# A nanobody against the strand and helix face of SLM4

The surface of *Cyberlindnera fabianii* protein SLM4 covered by this nanobody consists of an exposed β-strand and a neighbouring helix. The strand mixes charged and nonpolar side chains and offers backbone groups for hydrogen bonding, while the helix presents a hydrophobic patch between polar residues.

Target sequence: MVMLVARNFDDLLRQGLTPVPTTSKIVHALTITQPSGTPLSTVTQANDTHSLTKVKMYALVAVRQGISEEVSRLEIEDKDVYCCLVPGTQLGVVAVCEKGYPQGIIIKRMRNLRENLTELKKFEIDEEYGDGY

Starting nanobody sequence: QVQLQESGGGLVQAGGSLRLSCAASERLSSILSVGWFRQAPGREREFLAQIKTRNGRTYYAESVKDRTTISRDNAKNTVYLEMNNLNADDTGIYFCAALVRREGSSNDYIIYWGQGTQVTVSS

Folding the sequences together gives this model.
Amino acid sequence: MVMLVARNFDDLLRQGLTPVPTTSKIVHALTITQPSGTPLSTVTQANDTHSLTKVKMYALVAVRQGISEEVSRLEIEDKDVYCCLVPGTQLGVVAVCEKGYPQGIIIKRMRNLRENLTELKKFEIDEEYGDGY
Amino acid sequence: QVQLQESGGGLVQAGGSLRLSCAASERLSSILSVGWFRQAPGREREFLAQIKTRNGRTYYAESVKDRTTISRDNAKNTVYLEMNNLNADDTGIYFCAALVRREGSSNDYIIYWGQGTQVTVSS
Repeated sequence: MVMLVARNFDDLLRQGLTPVPTTSKIVHALTITQPSGTPLSTVTQANDTHSLTKVKMYALVAVRQGISEEVSRLEIEDKDVYCCLVPGTQLGVVAVCEKGYPQGIIIKRMRNLRENLTELKKFEIDEEYGDGY
Repeated sequence: QVQLQESGGGLVQAGGSLRLSCAASERLSSILSVGWFRQAPGREREFLAQIKTRNGRTYYAESVKDRTTISRDNAKNTVYLEMNNLNADDTGIYFCAALVRREGSSNDYIIYWGQGTQVTVSS
């Protein structure tokens, strides 16, 4: 596959930033990380003043503490950070939320993202010559 | 709730070394990991190093990994940070932080921060 994978991730991630009418609290950022915790793709709210450095730190802490396919929540500073592993990959999905963002909403969005990312990576693996067995 | 106390900060000359301690109010075995962070004047807090308290596995920020060591002493409930070849960019407040699983939950975690210790590197 020669398509730019990062652009596909951005469009998918931006769906998770969509405002929800039942709360004024927001998701500040969504990111996909490599196994090291290094961000592969990050999207933020329009006009969000959060430093990418701070988002990278939250993502690194969340991923390096150990992630699983189940969505986990990390309370850090004034944020709630959610993360999970994309099954069959070494990629993490991390959501940096305003403290008190409704858990049910973000967990559902994270699960949907995880499912969609799993399907997207499946297509990349099938197209890429990486399995010599 | 975990309480953390950093010590060992102060004035250090460029090219010198720092050695910081982070004493925890709980046994290290009840803490998942301890990390060190720093915040330079006018900048945001950045990750430096982490140690998993049960198995001793360590992780380092790429920018400092060649001159930094994190270690632990389970008997003293203390985690240490050593950093060599200091320069002016290393000036800042150094914090330790403990990652703990929230009681009654399988997937909720919280970070407890120490108060921080000032390190000043003079040329």

Residues are numbered sequentially along each chain, without an antibody numbering scheme. All structures and binding effects described here are computed, and none has been measured.

In the starting design, the binder's CDR3 runs along the target strand, pairing its backbone with Arg73 and Glu75. Binder framework residues Phe37 and Phe47 cover Met57, Leu60 and Val61 of the target helix, and CDR2 reaches Arg64 and Gln65. Each candidate makes one change to the binder and is compared with the working design, the best found up to that point.

## 1. Y109I

The Y109I variant gives a large loss in predicted affinity. The binder's Tyr109, in CDR3, rests against target Ser72 and Leu74 while its backbone bonds to Arg73 and Glu75. With isoleucine, the complex cannot be modelled reliably, so there are no new contacts to compare. A branched aliphatic group may be a poor substitute for the flat ring, and tyrosine stays.

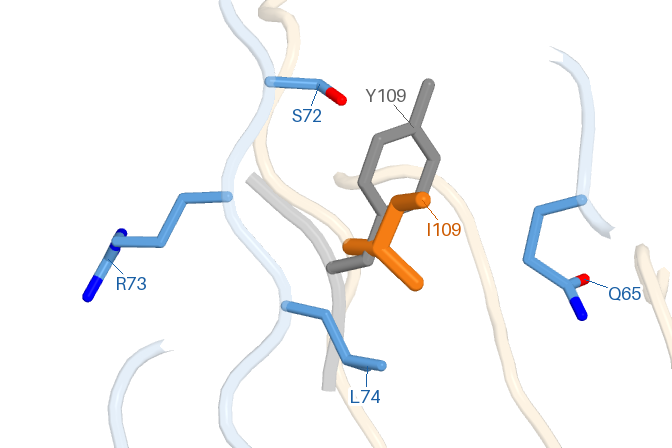
Y109I beside target Gln65, Ser72, Arg73 and Leu74, with the old side chain gray, the new one orange and target residues blue. Only one of the repeated predictions is pictured each time, with dashes for its possible hydrogen bonds; the text counts only contacts that most of the models share.

## 2. I110K

In terms of predicted binding, the I110K variant is improved. The binder's Ile110, in CDR3, places a nonpolar side chain against the acidic Glu75 of the target. Lysine preserves that contact and adds a salt bridge, which probably accounts for the gain. I110K enters the working design.

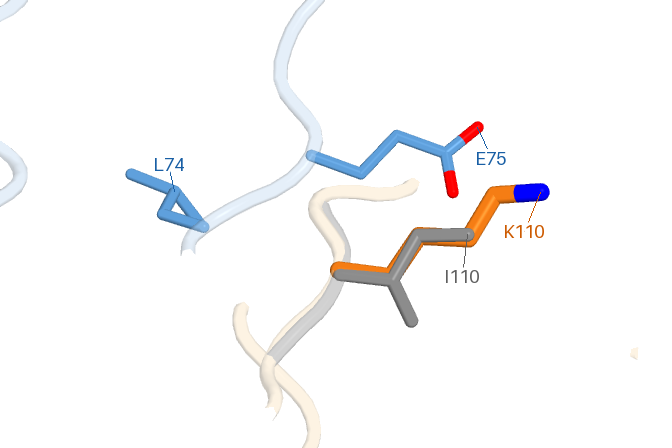
I110K with target Leu74 and Glu75.

## 3. N107P

Taken on its own, N107P appears to favor binding in the model. The binder's Asn107 touches target Ser72 and forms a backbone hydrogen bond with Arg73. Proline keeps both and also lies against target Glu70, while binder Arg102 comes into closer contact with target Glu75. The ring may hold CDR3 in a shape suited to the strand, and the change is carried forward.

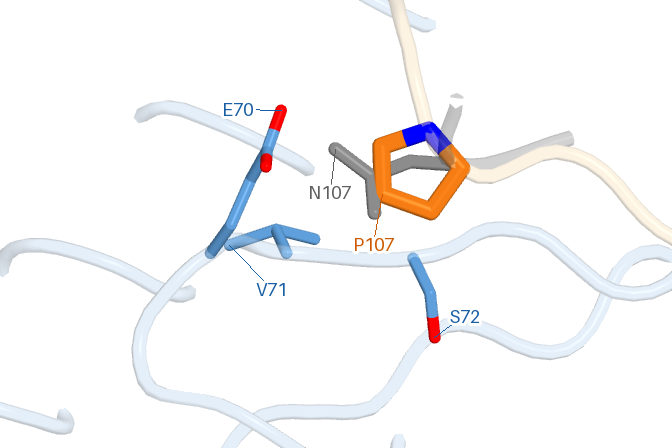
N107P with target Glu70, Val71 and Ser72.

## 4. Y59V

Y59V seems to diminish predicted affinity. The binder's Tyr59, in CDR2, leans against Arg64 on the target helix. Valine still reaches that residue but presumably covers it less well than a broad ring does. Farther away, binder Glu44 loses a salt bridge with target Lys54. Tyrosine is retained.

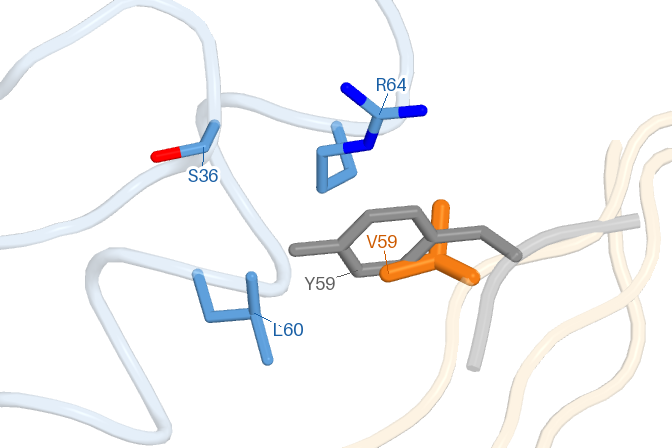
Y59V with target Ser36, Leu60 and Arg64.

## 5. Y109F

The computed effect of Y109F on binding is essentially null. Phenylalanine reproduces the tyrosine's contacts with target Ser72 and Leu74 and its backbone bonds to Arg73 and Glu75. Set beside the isoleucine result, this suggests that the ring matters and the hydroxyl is dispensable. The working design keeps tyrosine.

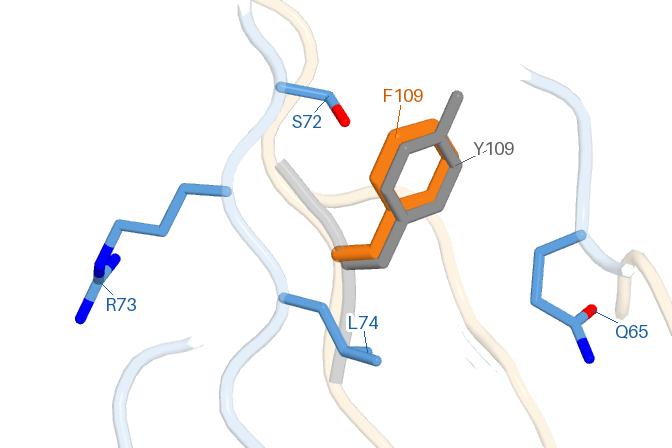
Y109F with target Gln65, Ser72, Arg73 and Leu74.

## 6. P107A

Predicted binding after P107A is worse than that of the working design. Like proline, alanine meets target Glu70 and Ser72 and bonds to the Arg73 backbone, although binder Ile111 loses contact with target Val61. The local contacts do not explain the decline, which would be consistent with a loss of loop rigidity. Proline stays.

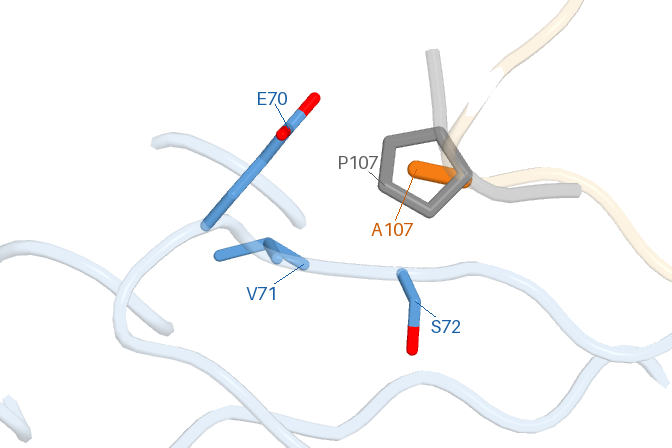
P107A with target Glu70, Val71 and Ser72.

## 7. P107E

The P107E variant brings a loss in predicted affinity. Glutamate maintains the contacts with target Ser72 and Arg73, but puts a negative charge near Glu70, where the proline ring had rested. Elsewhere, binder Ile111 gains contact with target Leu74, binder Glu44 loses its salt bridge to Lys54, and binder Arg102 sits less closely against Glu75. Repulsion probably adds to the cost of removing the ring, and the change is discarded.

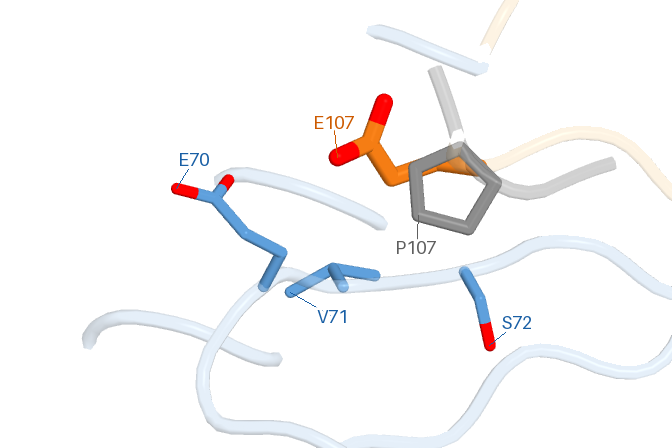
P107E with target Glu70, Val71 and Ser72.

## 8. P107D

As to predicted binding, the P107D variant is severely impaired. Aspartate keeps the contacts with target Ser72 and Arg73 but gives up the one with Glu70. Binder Arg102 again loosens against target Glu75, while binder Lys52 gains a hydrogen bond to the backbone of target Gln65. An acid plausibly suits this neighbourhood poorly, though the contacts do not show why aspartate fares worse than glutamate. The working design keeps proline.

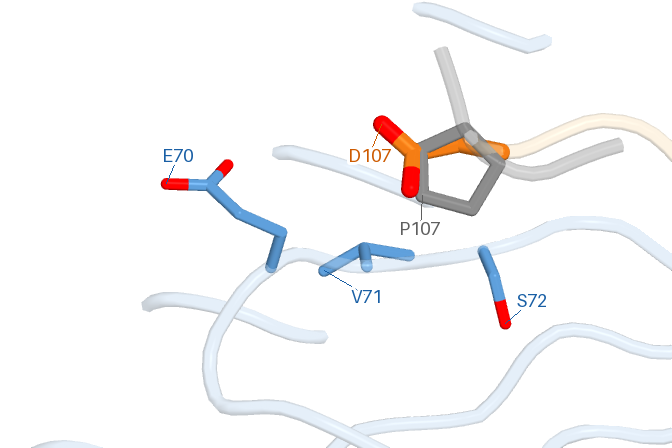
P107D with target Glu70, Val71 and Ser72.

## 9. P107Y

By itself, P107Y appears to disfavor modelled binding. Tyrosine retains proline's contacts with target Glu70, Ser72 and Arg73, but binder Arg102 loses its close fit against target Glu75. Small, acidic and aromatic replacements all fall short, as does the original asparagine, which points to proline's backbone constraint as the likely advantage. Proline remains.

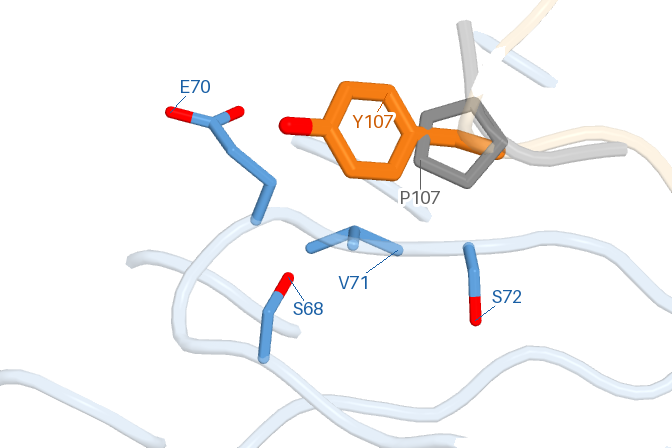
P107Y with target Ser68, Glu70, Val71 and Ser72.

## 10. S106D

S106D seems to leave predicted affinity intact. The binder's Ser106, in CDR3, only grazes target Glu70. Aspartate brings a like charge near that residue, and binder Tyr59 gains contact with target Leu60. Any repulsion is apparently mild or offset, perhaps because the side chain can face solvent. The change is not adopted.

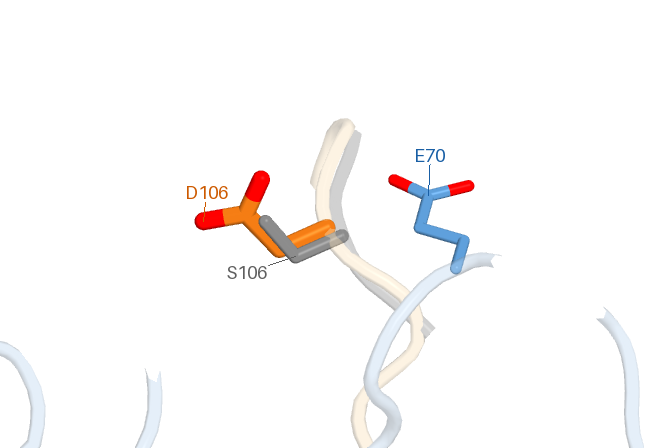
S106D with target Glu70.

## 11. S105K

For S105K, the calculated effect on binding is negligible. The binder's Ser105 lies at the fringe of the interface, in marginal contact with target Glu70. Lysine stays equally peripheral and forms no salt bridge, so an opposite charge in the general vicinity seems insufficient. Serine is kept.

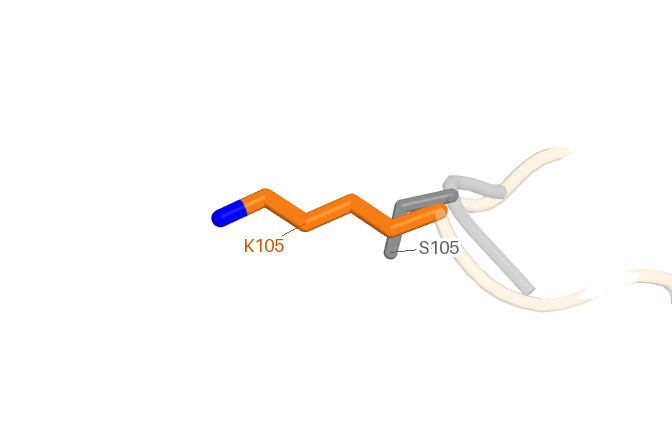
S105K, with no target residue near enough to be drawn.

## 12. D108H

After D108H, predicted binding is better than that of the working design. The binder's Asp108, in CDR3, forms a salt bridge with target Arg73. Histidine gives this up, lying instead against both Arg73 and Glu75 and forming a hydrogen bond with the latter. Binder Arg102 moves out of its like-charge encounter with target Arg73, though it also fits less closely against Glu75.

A polar ring that spans these oppositely charged target residues may suit the site better than an acid that complements only one. D108H joins the working design.

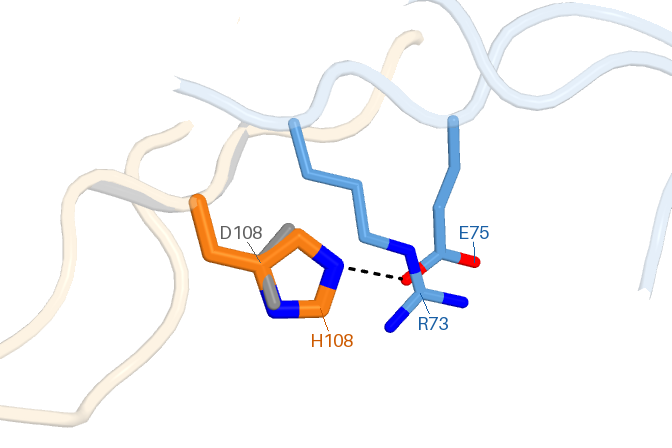
D108H with target Arg73 and Glu75.

## 13. Y109F with His108 present

The Y109F variant again gives parity in predicted affinity. In the current working design, binder Tyr109 touches target Ser72 and pairs with the backbone of Arg73 and Glu75. Phenylalanine preserves these contacts and adds one with Leu74, without evident benefit. The hydroxyl still seems unnecessary, but tyrosine stays.

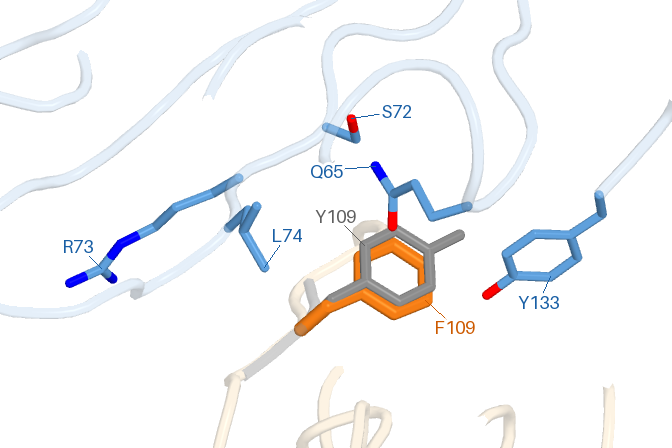
Y109F with target Gln65, Ser72, Arg73, Leu74 and Tyr133.

## 14. K52H

With respect to predicted binding, the K52H variant is unchanged. The binder's Lys52, in CDR2, donates a hydrogen bond to the backbone of target Arg64, whereas histidine only brushes that residue. The bond probably contributes little, as is common for a flexible side chain that can bond to water instead. Lysine is retained.

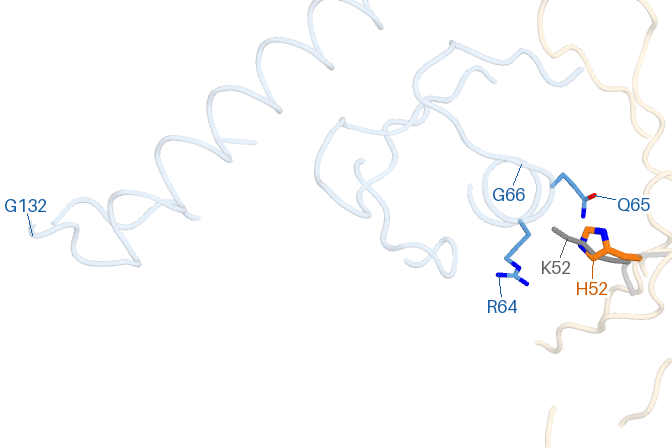
K52H with target Arg64, Gln65, Gly66 and Gly132.

## 15. Y109D

Considered alone, Y109D appears to disfavor computed binding. Aspartate keeps the backbone bonds to target Arg73 and Glu75 but loses the tyrosine's contact with Ser72. The loop seems to shift, as binder Pro107 leaves target Glu70 and Ser72 and binder Ser106 gains hydrogen bonds to Arg73 and Gln103. Binder Glu44 also loses its salt bridge with target Lys54.

The new polar contacts apparently cannot replace an aromatic ring, in agreement with the other variants at this position. The change is discarded.

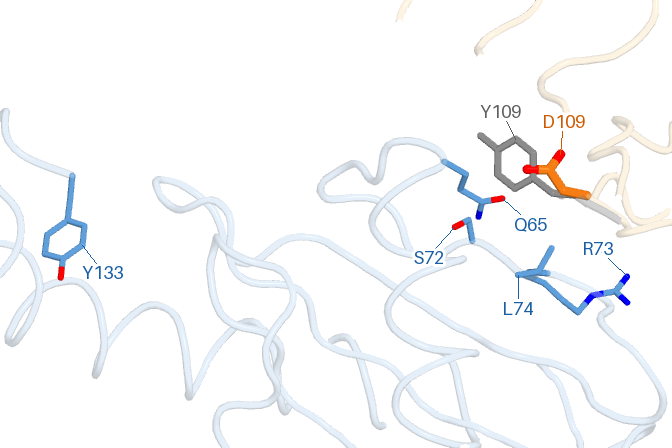
Y109D with target Gln65, Ser72, Arg73, Leu74 and Tyr133.

## 16. S106I

S106I seems to enhance predicted affinity. Where the binder's serine merely skims target Glu70, isoleucine settles among Val71, Ser72, Tyr82, Gln103 and Ile107 of the target. Binder Ser105 also gains a hydrogen bond to target Gln103, while binder Ser33 loses one to Gln65 and binder Tyr109 parts from Ser72.

Covering this partly hydrophobic patch is the likely source of the gain, and would explain why the polar aspartate offers no such benefit. S106I is carried forward.

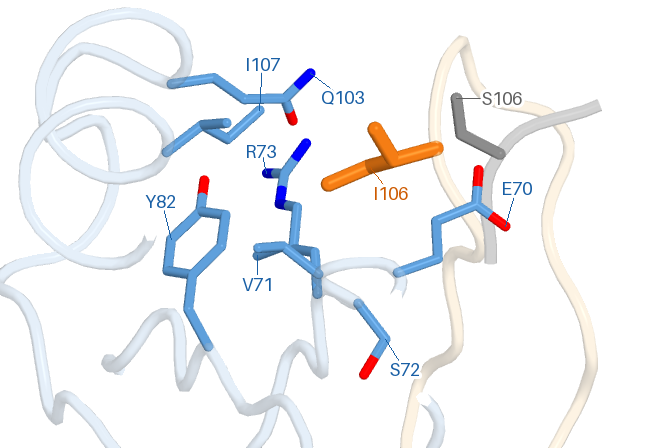
S106I with target Glu70, Val71, Ser72, Arg73, Tyr82, Gln103 and Ile107.

## 17. L99I

The predicted effect of L99I on binding is neutral. The binder's Leu99, near the base of CDR3, rests against target Gln65, and isoleucine does the same. Binder Ser33 regains its hydrogen bond to Gln65 without a clear benefit. The site seems to tolerate either aliphatic shape, and leucine stays.

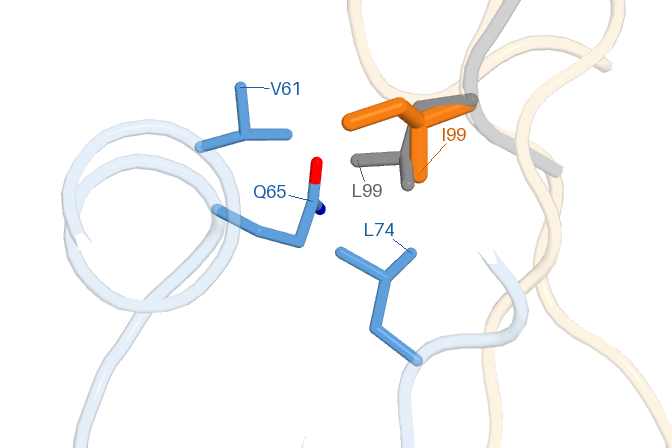
L99I with target Val61, Gln65 and Leu74.

## The resulting design and the preferences of the target

The best design is S106I/N107P/D108H/I110K, with every retained change in CDR3. Its interface is modelled with confidence, and its predicted binding is far better than that of the starting nanobody.

Final nanobody sequence: QVQLQESGGGLVQAGGSLRLSCAASERLSSILSVGWFRQAPGREREFLAQIKTRNGRTYYAESVKDRTTISRDNAKNTVYLEMNNLNADDTGIYFCAALVRREGSIPHYKIYWGQGTQVTVSS

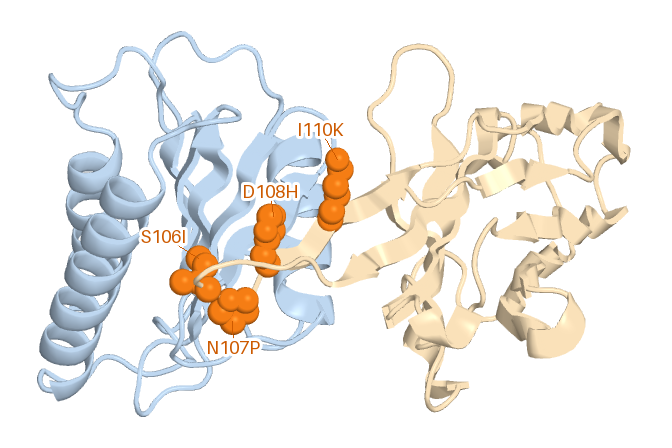
The whole final complex, with the target pale blue, the binder pale orange and the side chains that differ from the start shown as orange spheres.

The predictions favor a CDR3 that pairs with the backbone of target Arg73 and Glu75 through binder positions 107, 109 and 111. Along this stretch they favor hydrophobic isoleucine at 106 for the patch around target Val71, Tyr82 and Ile107, proline at 107, and an aromatic ring at 109. Histidine at 108 and lysine at 110 suit target Glu75, which also forms a salt bridge with binder Arg102.

Against the helix, tyrosine is preferred to valine at binder position 59, beside target Arg64. Other modelled contacts persist, although their importance is untested. Binder Phe37, Phe47, Ile111 and Trp113 cover the nonpolar surface formed by target Met57, Leu60, Val61 and Ile76, and binder Glu44 and Arg45 pair with target Lys54 and Glu77, respectively. Binder positions 52, 99 and 105 tolerate the replacements tried.

The predictions argue against replacing the binder's Pro107, above all with aspartate, and against losing the ring at 109, above all to isoleucine. They favor added charge where it directly meets a partner, as Lys110 does, and give no reward for the charges tried at the fringe of the interface.